User: The target is the TrpR-related protein YerC/YecD from Eubacteriales.

Target sequence: MLKLFEVLARIDDEEECRALFEDLCTYAEIEKMEQRIACAQMLLDGETYNSIIEKTDISSATLSRVSRCIRHGSGGYSRVLAGLREEDDKC

Starting minibinder sequence: SAVRDRAEELAEDAIDLGEDVIEEPTDDLISFFRLFMRDGLKELSKLAAAVEAADDDDADDDLRAIRTAASILTPTFDYVMSKINQ

All structures and binding outcomes here are computed predictions, with no experiment behind them. What happens in the first trial, Leu35 to Asn in the binder's second helix?

Expert: Computed binding goes down sharply. Leu35 rests against the target's Ser60, and with Asn there the binder can no longer be placed reliably on the target. A shorter, polar amide probably cannot replace the nonpolar surface of leucine. The starting design remains the parent, the best design so far, on which the next trial builds.

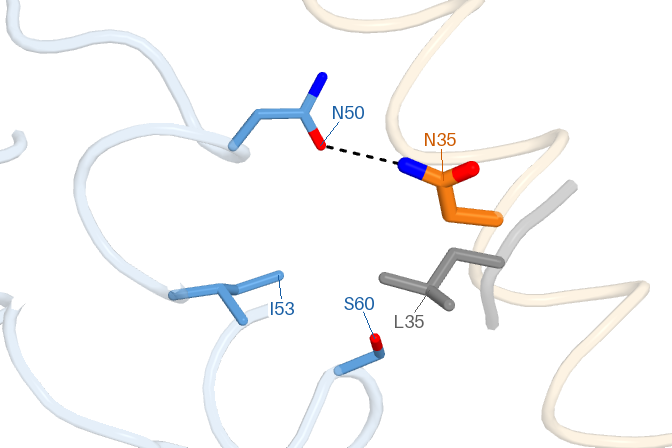
Binder Leu35 to Asn, with the old side chain gray, the new one orange, and target residues Asn50, Ile53 and Ser60 blue. Here and below, any dashes link polar atoms that lie close in one sampled model; the text counts only contacts that most of the models share.

User: What about Glu9 to Gln with Leu17 to Val, both in the first helix?

Expert: This variant is a poorer predicted binder, and its position on the target is uncertain. In the parent, Glu9 forms a salt bridge with the target's Arg65, while Leu17 only grazes the target's Ser64. Losing the negative charge is a plausible cause, though valine also suits a helix less well than leucine.

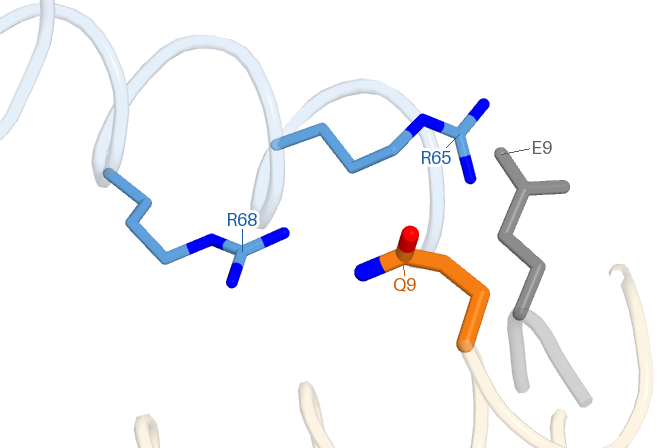
Glu9 to Gln beside the target's Arg65 and Arg68.

User: And Leu10 to Val together with Leu35 to Ser?

Expert: The modelled interface deteriorates, leaving no dependable arrangement. Leu10, in the first helix, has no lasting contact with the target, while Ser35 again puts a small polar group where leucine met the target's Ser60. That fits a need for nonpolar bulk at binder position 35, although Val10 could contribute.

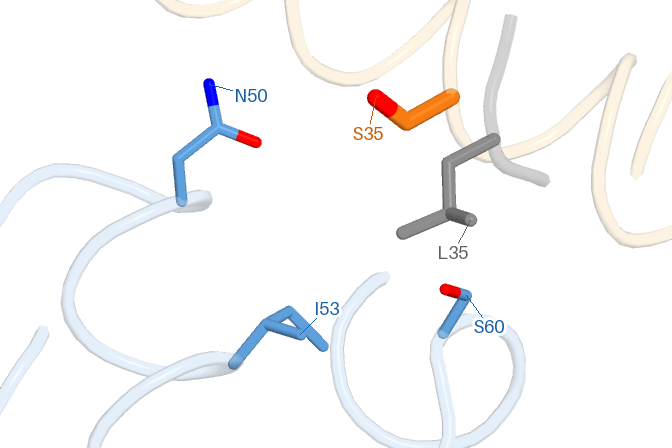
Leu35 to Ser near the target's Asn50, Ile53 and Ser60.

User: How does Arg6 to Lys, early in the first helix, fare?

Expert: It is predicted to be helpful, and Lys6 is carried into the new parent. Arg6 just brushes the target's Ala61, whereas lysine keeps the positive charge without any persistent contact. The binder's Asp13 also loses its salt bridge to the target's Arg68. These contacts do not explain the gain.

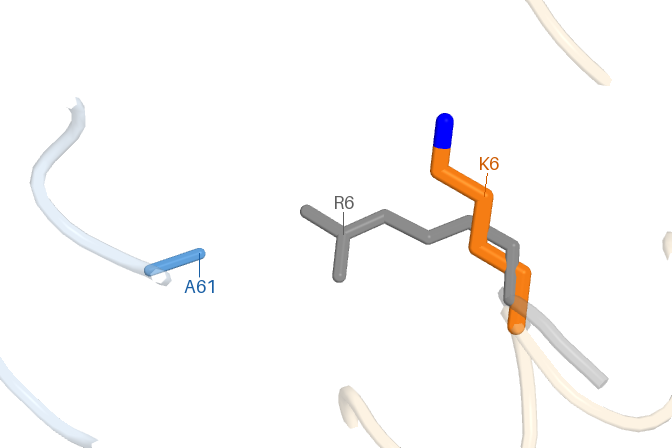
Arg6 to Lys near the target's Ala61.

User: What comes of Asp16 to Ile in the first helix with Phe32 to Trp in the second?

Expert: The result is a much poorer predicted binder, with no clear placement. Asp16 pairs with the target's Arg68, and Phe32 nestles among the target's Tyr49, Ile53, Ser60, Leu63 and Ser64. Isoleucine cannot form a salt bridge, and tryptophan may be too large for that pocket. Either could be responsible.

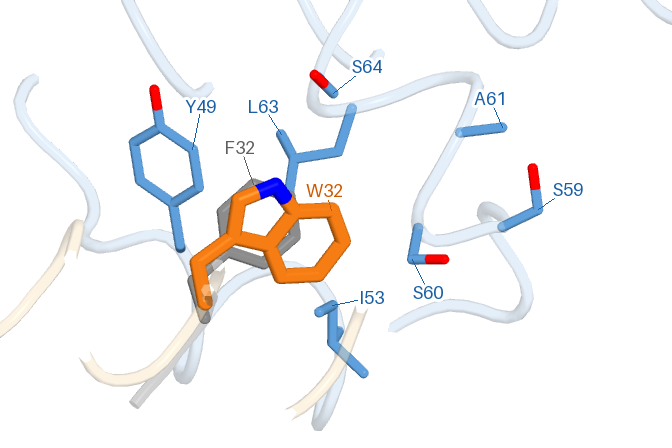
Phe32 to Trp among target residues including Tyr49, Ile53, Ser60, Leu63 and Ser64.

User: What about Asp28 to Phe and Leu29 to Met, near the start of the second helix?

Expert: Computed binding goes down steeply, and no trustworthy complex emerges. Asp28 lies against the target's Thr48 and Tyr49 and hydrogen-bonds to the backbone of that tyrosine, which Leu29 also touches. A phenyl ring cannot make this bond, which seems likelier to matter than the milder change to methionine, but the effects are not separated.

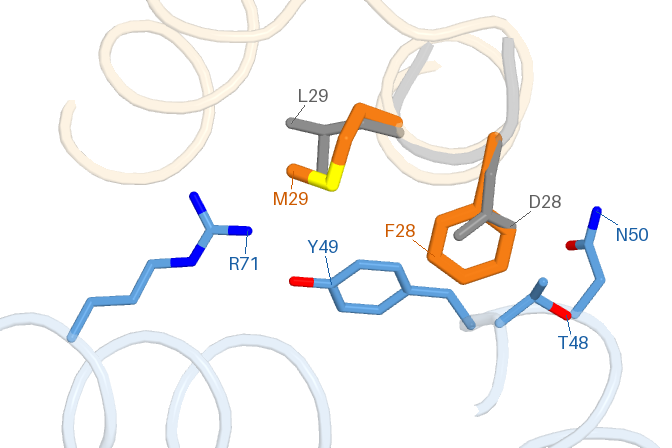
Asp28 to Phe and Leu29 to Met, overlaid on the parent's pose, with the target's Thr48, Tyr49, Asn50 and Arg71.

User: And Asp28 to Glu by itself?

Expert: That substitution is predicted to be harmful, and the binder's placement becomes uncertain. Glutamate keeps the charge but is longer by a methylene group. The hydrogen bond to the backbone of the target's Tyr49 probably depends on aspartate's shorter reach.

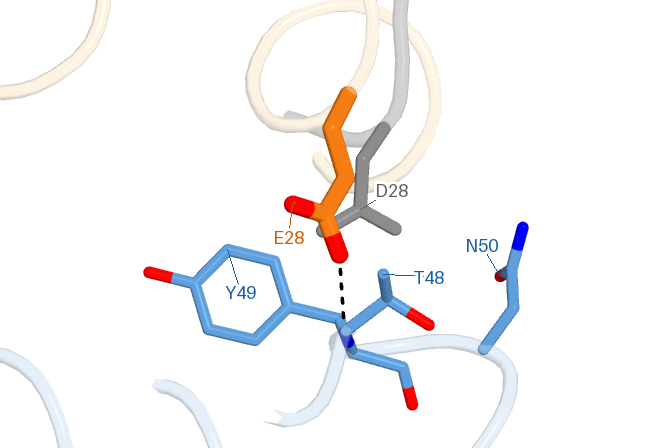
Asp28 to Glu beside the target's Thr48, Tyr49 and Asn50.

User: What does Asp13 to Thr do in the first helix?

Expert: The modelled interface deteriorates badly. Asp13 lies against the target's Arg65 and forms a salt bridge with it, while the variant has no reliable bound position. Threonine may give up that attraction while offering little in return, and its beta-branched side chain is an awkward fit for a helix.

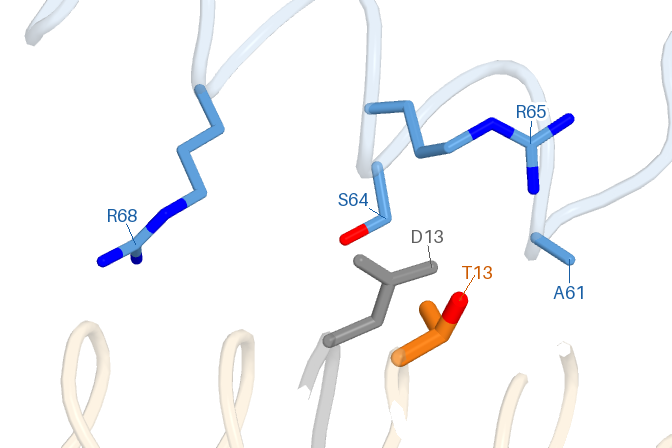
Asp13 to Thr with the target's Ala61, Ser64, Arg65 and Arg68.

User: How about Leu17 to Val with Phe36 to Ser?

Expert: This is a far poorer predicted binder that cannot be positioned with confidence. Phe36, in the second helix, covers the target's Ser60, Ala61 and Ser64, whereas Leu17 scarcely reaches the last of these. Serine would leave much of that surface uncovered, a likely cause, though Val17 may share the blame.

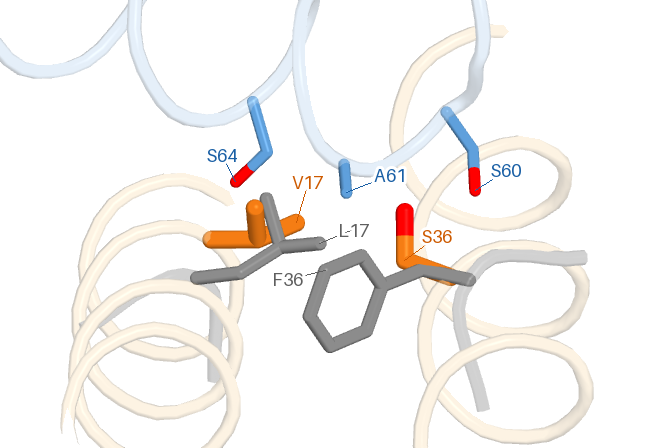
Phe36 to Ser and Leu17 to Val near the target's Ser60, Ala61 and Ser64.

User: What happens with Asp13 to Leu and Glu52 to Arg?

Expert: Computed binding goes up, and both substitutions enter the parent. Leu13 gives up the salt bridge but still lies along the target's Arg65 and now meets its Ser64 as well. Leucine is longer than threonine and better suited to a helix, so it may repay the lost charge through packing where threonine could not. Binder position 52, in the second helix, makes no sustained target contact before or after, but its contribution cannot be excluded.

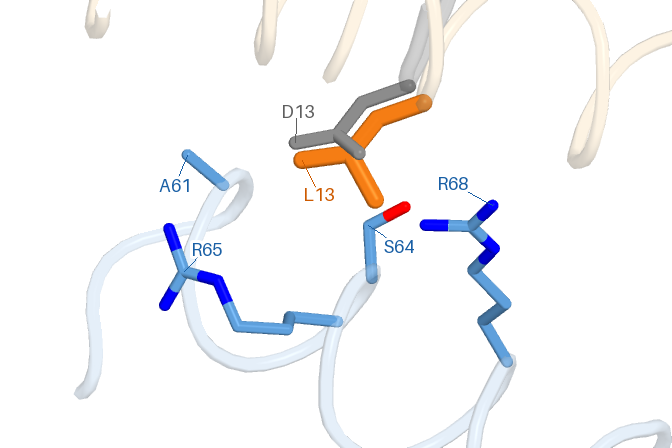
Asp13 to Leu with the target's Ala61, Ser64, Arg65 and Arg68.

User: And Ala54 to Gly in the second helix with Ser71 to Asp in the third?

Expert: The pair is predicted to be harmless, with about the same computed binding. Neither binder position engages the target consistently in either form, which probably explains the indifference. The parent stays as it is.

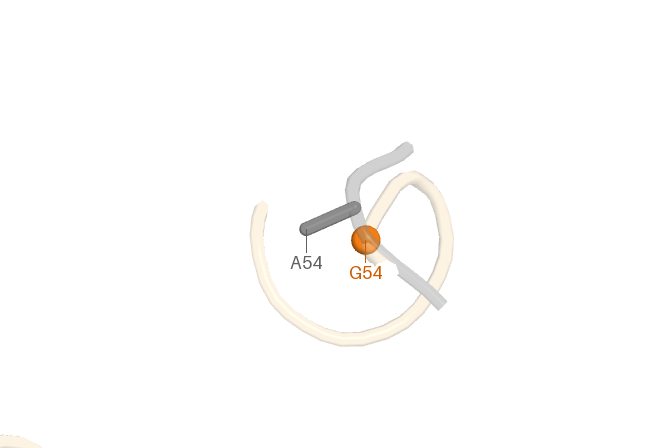
Ala54 to Gly, with no target residue close enough to be drawn.

User: What about Leu13 to Phe with Phe36 to Tyr?

Expert: Computed binding goes down a long way, and the complex is no longer well defined. Leu13 sits against the target's Ser64 and Arg65, and Phe36 against its Ser60, Ala61 and Ser64. A rigid ring might crowd the former site, or tyrosine's hydroxyl might be buried without a partner at the latter.

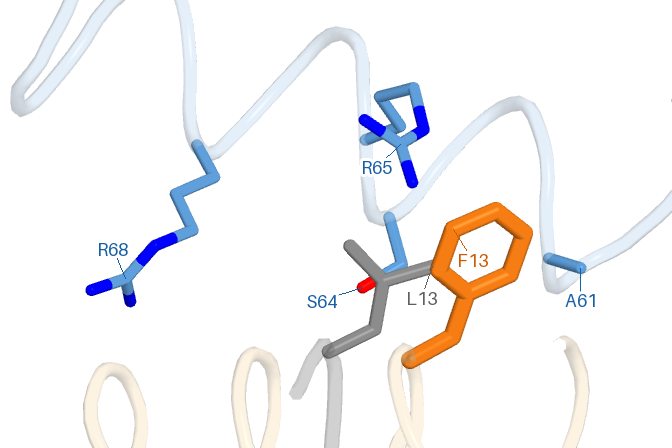
Leu13 to Phe beside the target's Ala61, Ser64, Arg65 and Arg68.

User: How do Asp20 to Glu and Phe32 to Val fare?

Expert: Together they are predicted to be very harmful, leaving the binder's position in doubt. Asp20, in the first helix, forms a salt bridge with the target's Arg71, which glutamate could in principle keep. Valine cannot fill the space Phe32 occupies between the target's Tyr49, Ile53 and Leu63, making it the stronger suspect, though it is not tested alone.

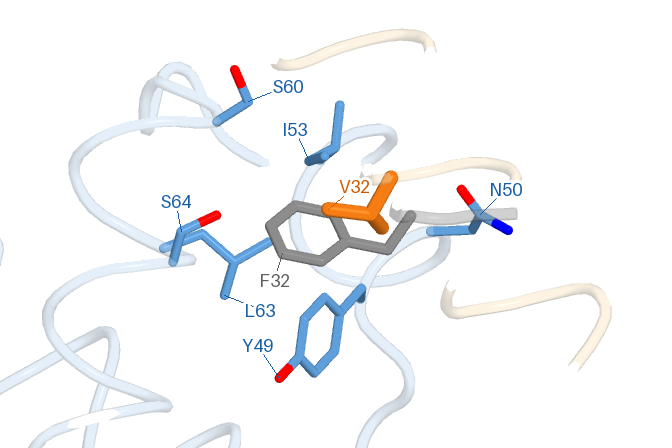
Phe32 to Val among target residues including Tyr49, Ile53, Ser60 and Leu63.

User: And Glu9 to Gln with Phe32 to His?

Expert: The modelled interface deteriorates severely, with no reliable placement. Gln9 lacks the charge that pairs Glu9 with the target's Arg65. Histidine is aromatic but smaller and more polar than phenylalanine, so it probably matches the target's Tyr49, Ile53 and Leu63 less well. Both changes may contribute.

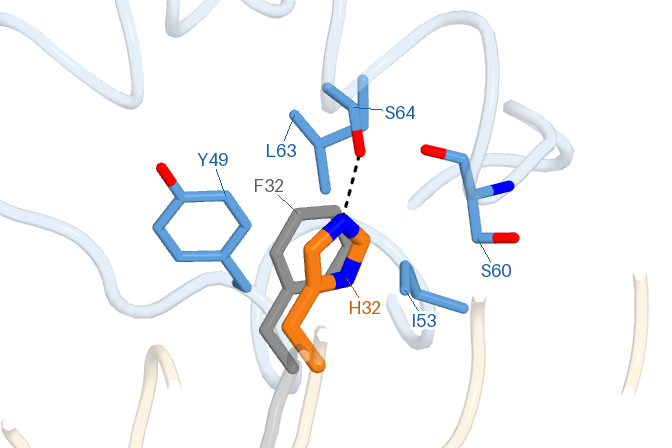
Phe32 to His with the target's Tyr49, Ile53, Ser60, Leu63 and Ser64.

User: What comes of Asp20 to Phe with Ser82 to Gly?

Expert: The modelled interface improves greatly, and this variant becomes the parent. Phe20 loses the salt bridge but stays against the target's Arg71 and also reaches its Tyr49. An aromatic ring can suit both a tyrosine and arginine's flat, charged end. The binder's Asp16 shifts its salt bridge from the target's Arg68 to Arg71, and the binder's Asp28 gains hydrogen bonds to the target's Asn50. Binder position 82, in the third helix, has no regular target contact either way, though this trial cannot divide the credit.

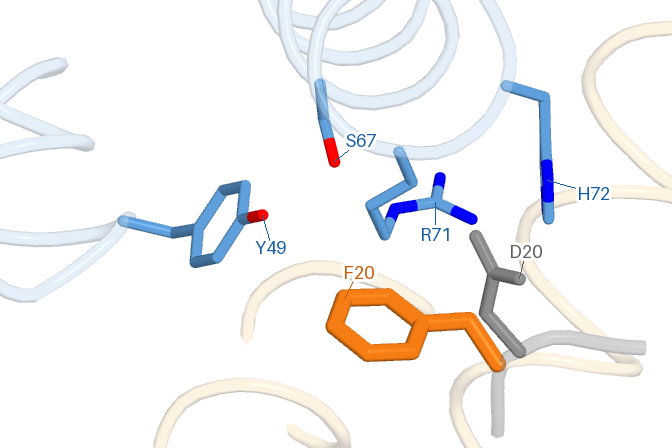
Asp20 to Phe beside the target's Tyr49, Ser67, Arg71 and His72.

User: What does Phe20 to Asp do, with Gly82 kept?

Expert: It gives a much poorer predicted binder. Asp20 regains its salt bridge with the target's Arg71 but loses the contact with its Tyr49. The binder's Asp16 returns to the target's Arg68, and its Asp28 loses the hydrogen bonds to the target's Asn50. This isolates Phe20 as important to the gain, and suggests that its packing and the accompanying rearrangement outweigh the direct charge pair. The parent keeps Phe20.

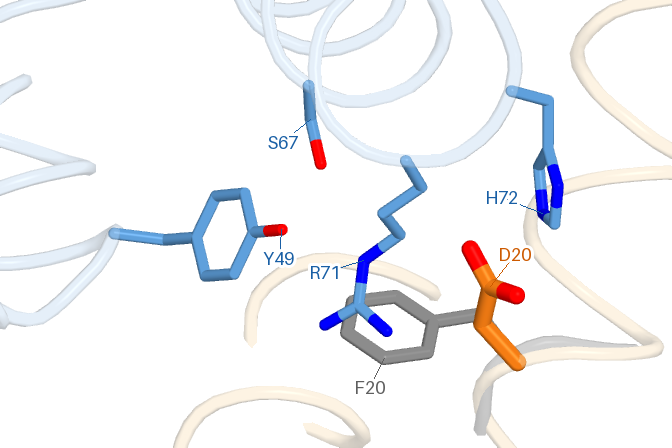
Phe20 to Asp beside the target's Tyr49, Ser67, Arg71 and His72.

User: What about Leu29 to Glu with Phe36 to Tyr?

Expert: Computed binding goes down heavily. Glu29 still touches the target's Tyr49 and Tyr36 still covers its Ser60, Ala61 and Ser64, but the binder's Asp28 loses a backbone hydrogen bond to the target's Asn50. With contacts so similar, the cost may lie in shielding a charge or a hydroxyl from water. Neither substitution is kept.

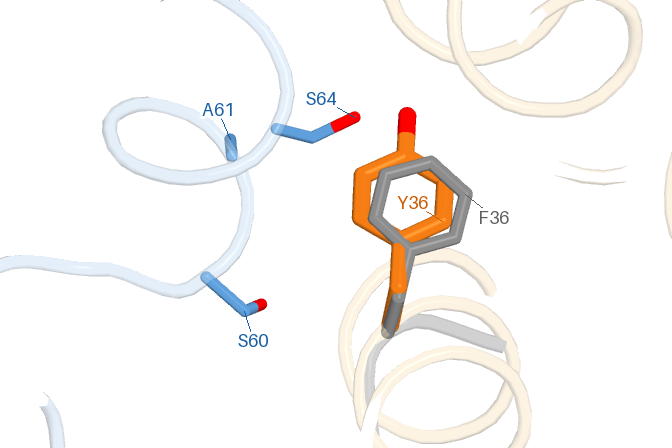
Phe36 to Tyr against the target's Ser60, Ala61 and Ser64.

User: Which design is best overall, and what does this target want from a binder?

Expert: The best carries Arg6 to Lys, Asp13 to Leu, Asp20 to Phe, Glu52 to Arg and Ser82 to Gly. It is a far better predicted binder than the start, and its interface is modelled with confidence.

Final sequence: SAVRDKAEELAELAIDLGEFVIEEPTDDLISFFRLFMRDGLKELSKLAAAVRAADDDDADDDLRAIRTAASILTPTFDYVMGKINQ

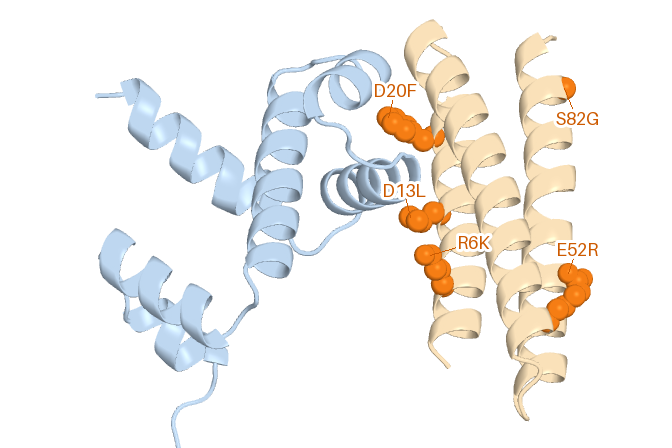
The whole final complex, with the target pale blue, the binder pale orange and side chains that differ from the start as orange spheres.

The predictions favor a nonpolar face on the binder's second helix: Phe32 among the target's Tyr49, Ile53 and Leu63, Phe36 over its Ser60, Ala61 and Ser64, Leu29 on its Tyr49, and Leu35 against its Ile53 and Ser60. On the first helix they favor aromatic Phe20 against the target's Tyr49 and Arg71 and, less certainly, Leu13 along its Ser64, Arg65 and Arg68.

Acidic binder residues border this patch. Glu9 and Asp16 pair with the target's Arg65 and Arg71 respectively, and the short Asp28 hydrogen-bonds to its Tyr49 and Asn50. The binder's Asp39 bonds to the target's Ser60 but is never varied.

The predictions disfavor Asn at binder position 35, Thr at 13, Glu at 28 and a return to Asp at 20. Resizing Phe32 or adding polarity at 29, 32 or 36 also looks unfavorable, although that evidence comes only from paired substitutions.